The target was a NUDIX domain-containing protein from Actinomycetes.

Target sequence: MMPEGERHVVVAAALVDHRGVLLCHRRPDRRWYPDVWDLPGGHVNPDETARAAVDRECREELGVRLLDATGVPVSTGDPLVELTLFTVRAWVGVPANSAPEEHDRIAWFTRADLDTARLASDRYRPLLAEAMEPTR

Starting nanobody, numbered sequentially along its chain: DVQLVESGGGVVQPGGSLRLSCVASGYSVNELSMGWYRQAPGKEREKVAHIFWDGRTVYADSAKGRFTISRDESKNTVYLQMNSLRPEDTAAYYCRAFNLHQLELYWGQGTLVTVSS

Predicted starting complex, target first:
Amino acid sequence: MMPEGERHVVVAAALVDHRGVLLCHRRPDRRWYPDVWDLPGGHVNPDETARAAVDRECREELGVRLLDATGVPVSTGDPLVELTLFTVRAWVGVPANSAPEEHDRIAWFTRADLDTARLASDRYRPLLAEAMEPTR
Amino acid sequence: DVQLVESGGGVVQPGGSLRLSCVASGYSVNELSMGWYRQAPGKEREKVAHIFWDGRTVYADSAKGRFTISRDESKNTVYLQMNSLRPEDTAAYYCRAFNLHQLELYWGQGTLVTVSS
């Protein structure tokens, strides 16, 4: 039995279209880590694939069903953490703030908006810029 | 920023027990991936125990059956209960946290544990 090898497996979603990328704003009155823009996402549950997890998180947080998702691994600098960033270009439904206890609003950010956005992690900035490239 | 403050270290006899505490500030322990590491003089820092966001735990072979990691959300604290202590457990013990939102690592300043006969 291998008692080690457990990792934090985390997914995040970048929903992208002509409006830019969709971000969620953490409530300013949150006790912990308030007032920043973050991606929808979360932990991958036991017996759940990364794709299933990002589908679930987007349904729960935005009220949408993803039609595609292209995942890339993100270097976190912590070997115990596996993060996959999914770029999503097609979905069913109109994104809405479906987690009002977590976020007070959602908004579309253009490339220019990202330059000055207060993001949960600055490591996302170059990754989001790449995801927004018109390669398709 | 996350700040981590360890306490509970001290001098104990072999076979004794200690409970280490790591109080976090700046973020909820539910949003941090947390664990205990130790470093004996002249040795590399090594993992002792880790607690994941869903409550699953992982232990180094040297700690299994003797040490228990736990957390208390109401106090924003992670504990390491150390039983049946041995001289080879003598080390500085460090709390480590990874912030899943910031993607950043944080270390405490350490608390010293000495097990001597």
């Amino acid at each position: 039995m291998m008692p080690e090898g457990e990792r934090h497996v985390v997914v995040a979603a970048a929903l992208v279209d002509h409006r830019g990328v969709l971000l969620c704003h953490r409530r300013p009155d949150r006790r912990w880590y308030p007032d920043v823009w973050d991606l929808p996402g979360g932990h991958v549950n036991p017996d759940e694939t990364a794709r299933a997890a990002v589908d679930r998180e987007c349904r729960e947080e935005l009220g949408v069903r993803l039609l595609d998702a292209t995942g890339v691994p993100v270097s976190t600098g912590d070997p115990l953490v596996e993060l996959t960033l999914f770029t999503v270009r097609a979905w069913v439904g109109v994104p809405a703030n479906s987690a009002p206890e977590e976020h007070d609003r959602i908004a579309w950010f253009t490339r220019a908006d990202l330059d000055t956005a207060r993001l949960a992690s600055d490591r996302y900035r170059p990754l989001l810029a790449e995801a927004m490239e018109p390669t398709r | 920023d996350v700040q981590l403050v360890e306490s509970g270290g001290g001098v104990v006899q072999p076979g004794g027990s200690l409970r280490l505490s790591c109080v976090a500030s700046g973020y909820s322990v539910n949003e941090l991936s947390m664990g205990w590491y130790r470093q004996a003089p002249g040795k590399e820092r090594e993992k002792v125990a880790h607690i994941f966001w869903d409550g699953r735990t992982v232990y180094a072979d040297s700690a299994k059956g003797r040490f228990t990691i736990s957390r208390d959300e109401s106090k924003n604290t992670v504990y390491l209960q150390m039983n049946s202590l041995r001289p080879e457990d003598t080390a500085a013990y460090y709390c480590r946290a990874f912030n899943l939102h910031q993607l950043e690592l944080y270390w405490g300043q350490g608390t010293l544990v000495t097990v001597s006969s």

All structures and binding outcomes here were predicted by computation, and none came from an assay.

In the presence of F52->P and W53->L, predicted binding was diminished. In the binder's CDR2, F52 had rested against the target's E6, R7 and H8, while W53 lay against H8 and H43 and hydrogen-bonded to the latter. The mutant could not be placed reliably, perhaps because both rings were gone, so the starting design remained the running best.

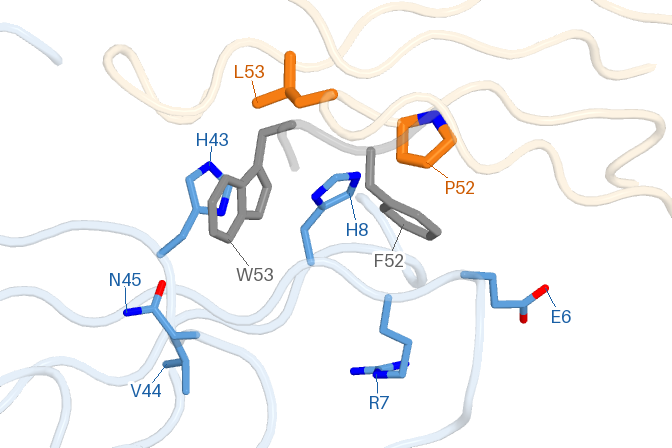
F52->P and W53->L near E6, R7, H8 and H43, with old side chains gray, new ones orange and target residues blue. In every panel, a dashed line is a polar contact in that particular model; the discussion ignores those that don't recur across predictions.

The mutant with Y27->F and L105->Y was modelled as a weaker binder. Y27 in CDR1 had leaned on the target's Y33, and L105 in CDR3 had only grazed its D78. No dependable complex emerged to show whether the lost hydroxyl or the added bulk mattered.

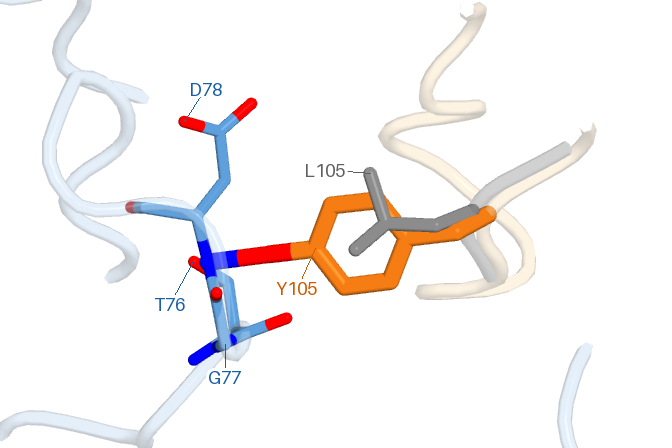
L105->Y beside the target's T76, G77 and D78.

For E31->N with F98->W, expected binding was weaker than the running best's. E31 in CDR1 had formed a salt bridge with the target's R26, and F98 in CDR3 had sat against T76, D78 and V81. Removing the charge or enlarging the ring could have hurt, but the mutant's position was too uncertain to tell.

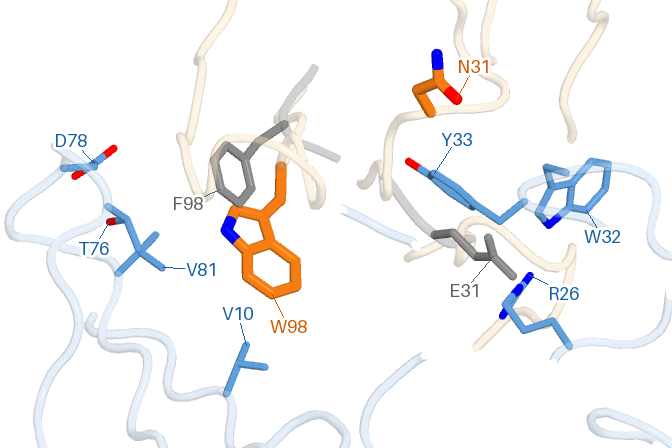
E31->N and F98->W among the target's R26, T76, D78 and V81.

L100->I was predicted to improve binding and became part of the running best. This CDR3 leucine had touched the target's V10 and H43, whereas isoleucine touched only V10. The binder's R56 also gained a hydrogen bond to the backbone of the target's R7. Branching nearer the backbone may have helped the loop settle.

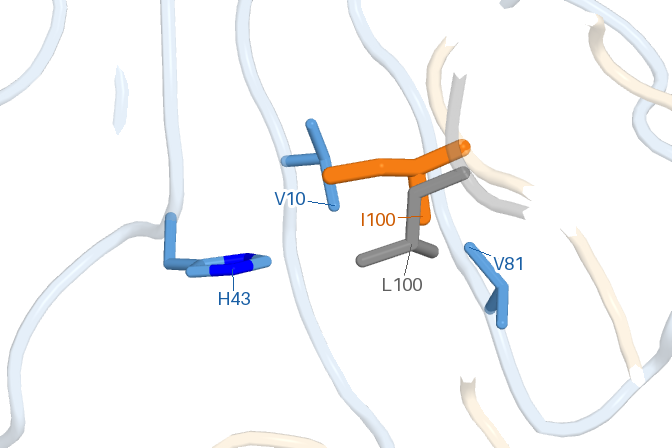
L100->I near the target's V10, H43 and V81.

With R96->K in CDR3, modelled binding was enhanced, and the swap was kept. Lysine preserved the positive charge and the salt bridge to the target's D78, while the binder's W53 lost its hydrogen bond to H43. These contacts did not explain the gain.

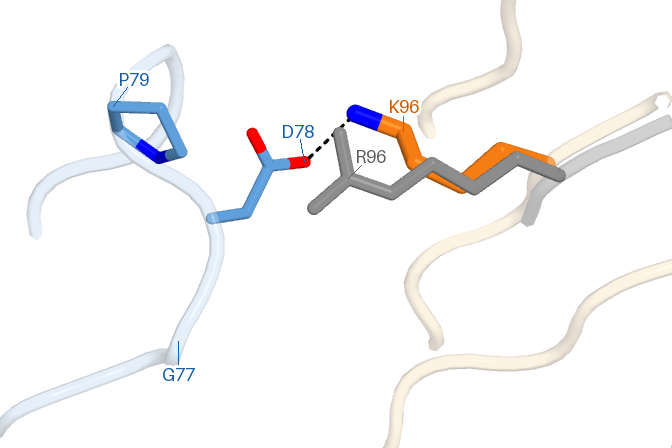
R96->K beside the target's G77, D78 and P79.

The mutant with V58->I and H101->I was a stronger binder in the model, and both swaps were carried forward. In CDR2, the longer I58 kept the target's E6 and also reached L80. In CDR3, I101 gave up histidine's hydrogen bond to the target's D38 but retained Y33 and added R26. The binder's N99 also met Y33. Extra nonpolar contact plausibly outweighed the lost bond, though neither swap was tested alone.

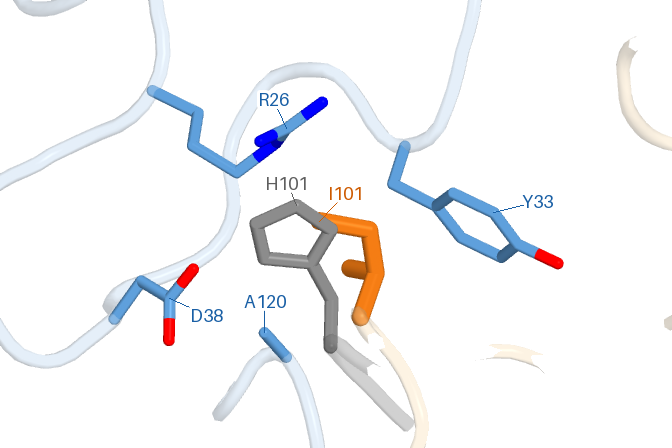
H101->I among the target's R26, Y33, D38 and A120.

For W53->N, expected binding fell far below the running best's. In this comparison, tryptophan had both stacked against and hydrogen-bonded to the target's H8 and H43, whereas asparagine held only H8. The binder's I100 also lost V10, and new CDR1 contacts with the target's W32 and Y33 did not compensate. This single swap suggested that the broad indole ring mattered.

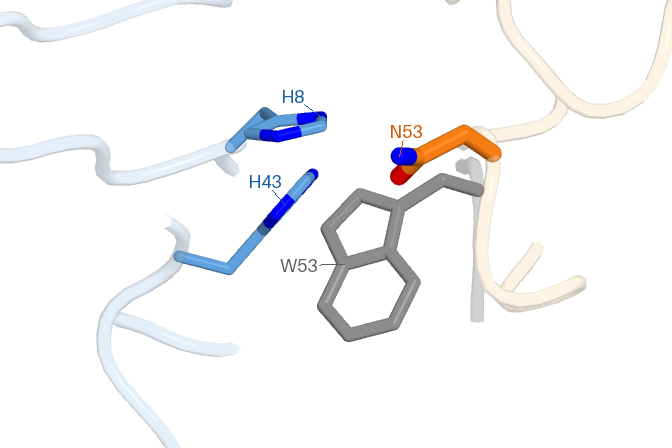
W53->N beside the target's H8 and H43.

G26->N together with F98->G was predicted to impair binding severely. G26 in CDR1 had merely brushed the target's W32 and Y33, while F98 had covered T76 and V81. No trustworthy arrangement was found. Stripping away the ring was a likely cause, although replacing a flexible glycine could have contributed.

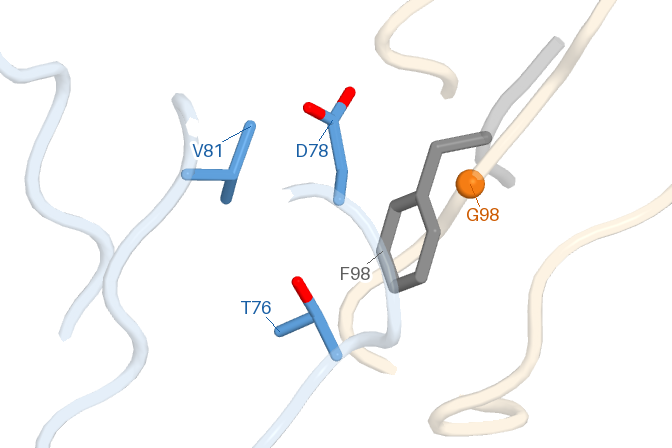
F98->G near the target's T76, D78 and V81.

In the presence of I58->Q and F98->A, computed binding was greatly diminished. The binder's I58 had lain against the target's E6 and L80, and F98 against T76 and V81. The mutant had no well-defined placement, possibly because a polar amide and a lone methyl could not replace two sizeable hydrophobic groups.

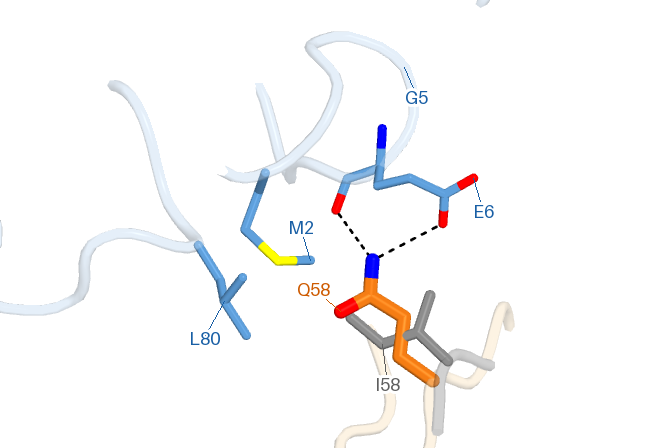
I58->Q among the target's M2, G5, E6 and L80.

The mutant with S33->L and L105->I was modelled as a stronger binder and became the running best. In CDR1, serine had hardly reached the target's V81, whereas leucine nestled against L80. I105 stayed against D78, and the binder's L103 gained T76. Better hydrophobic coverage may have offset F52's loss of the target's E6 and R7, and R56's lost bond to R7. The credit belonged to the pair.

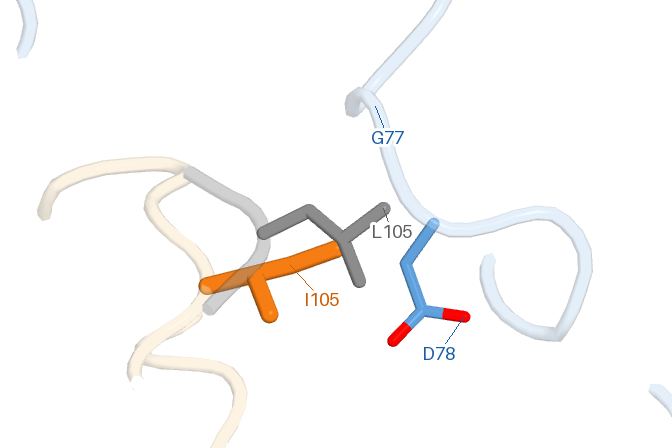
L105->I beside the target's G77 and D78.

For N30->S, expected binding was on par with the running best's, and the swap was not adopted. Neither side chain at this CDR1 position made lasting contact with the target.

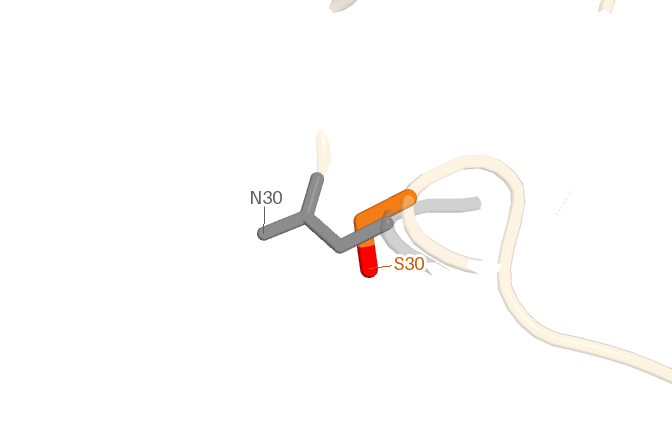
N30->S, with no target residue close enough to draw.

G26->V with I101->S was predicted to impair binding sharply. The binder's position 26 only skimmed the target's W32 either way. Serine at 101 touched the target's Y33 instead of R26, and the binder's W53 lost V81. Reduced packing at 101, or backbone strain from replacing glycine, might have been responsible.

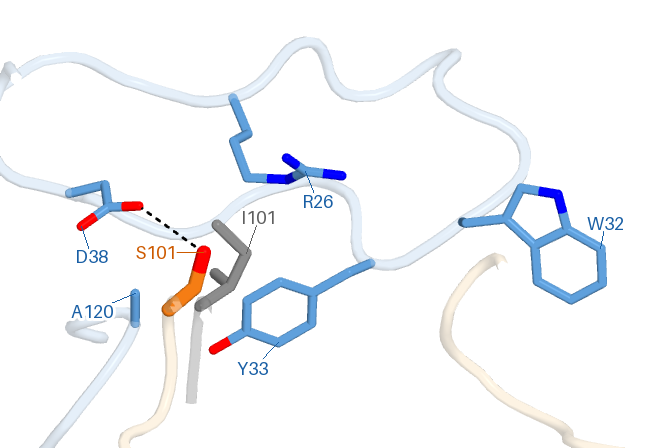
I101->S among the target's R26, W32, Y33 and D38.

With I58->Y and I101->A, modelled binding was diminished. Tyrosine kept the target's E6 and touched G5, hydrogen-bonding to its backbone, but left L80. Alanine scarcely reached R26, A120 or S121. Although the binder's F52 regained E6 and R7, the losses at L80 and R26 apparently counted for more.

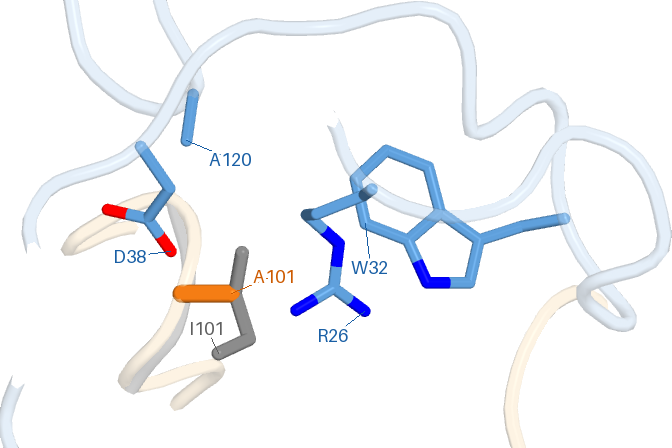
I101->A near the target's R26, W32, D38 and A120.

The S28->P mutant was no different as a binder in the model and was set aside. This CDR1 serine had lacked a stable partner, whereas proline rested on the target's W32. The binder's I101 lost R26, however, so the changes may have cancelled.

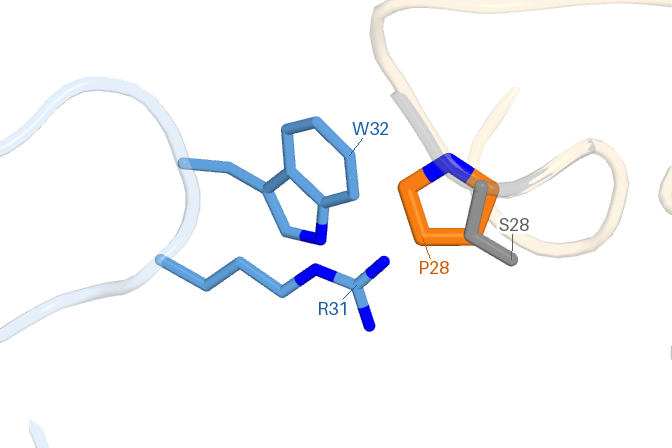
S28->P beside the target's R31 and W32.

For W53->Q with I105->K, expected binding was far weaker than the running best's. Glutamine still touched the target's H8 and H43, hydrogen-bonding to H43, but lost V81. Lysine traded contact with D78 for a bond to the G77 backbone, forming no salt bridge. The binder's F52 and R56 recovered contacts around the target's R7, but I58, I100 and L103 lost L80, V10 and T76, respectively. Polar bonds seemed a poor substitute for that packing.

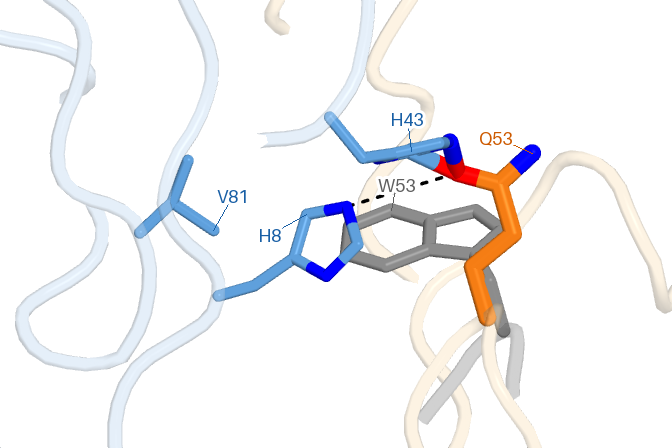
W53->Q near the target's H8, H43 and V81.

N99->S had no appreciable effect on predicted binding and was not kept. This CDR3 asparagine had no persistent contact, and serine only brushed the target's Y33, so little changed at the interface.

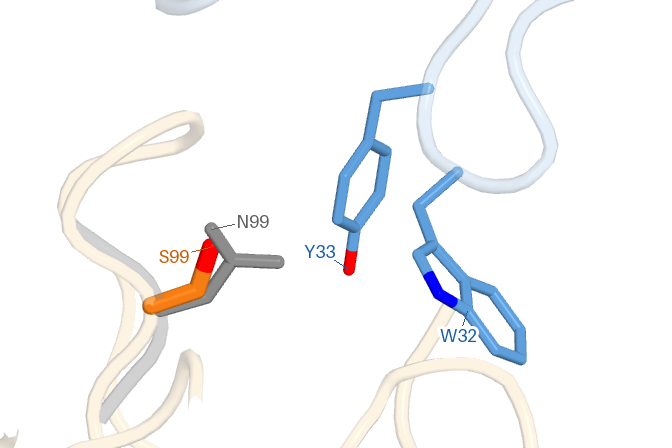
N99->S near the target's W32 and Y33.

The overall best design carried S33->L, V58->I, R96->K, L100->I, H101->I and L105->I. It was predicted to bind far better than the starting nanobody, with a confidently modelled interface.

Its sequence: DVQLVESGGGVVQPGGSLRLSCVASGYSVNELLMGWYRQAPGKEREKVAHIFWDGRTIYADSAKGRFTISRDESKNTVYLQMNSLRPEDTAAYYCKAFNIIQLEIYWGQGTLVTVSS

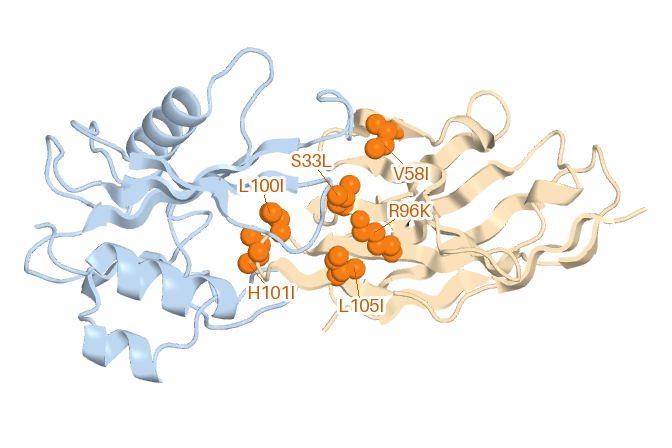
The whole final complex, with the target pale blue, the binder pale orange and side chains that differ from the start as orange spheres.

Overall, the predictions favored two aromatic anchors on the binder: W53 against the target's H8, H43 and V81, and F98 against T76, D78 and V81. The evidence was firmer for W53, since F98 was only ever changed alongside another residue. Around them, the favored design placed medium-sized aliphatic side chains, with L33 and I58 on the target's L80, I100 on V10, I101 on R26 and I105 on D78. A positive charge at binder position 96, preferably lysine, paired with the target's D78. The binder's Q102 and L103, never varied, made backbone hydrogen bonds with the target's S121 and R123.

Binder positions 28, 30 and 99 tolerated the swaps tried, without predicted benefit. The predictions disfavored mutants that replaced either anchor, shrank I101, or traded hydrophobic packing for an extra polar bond.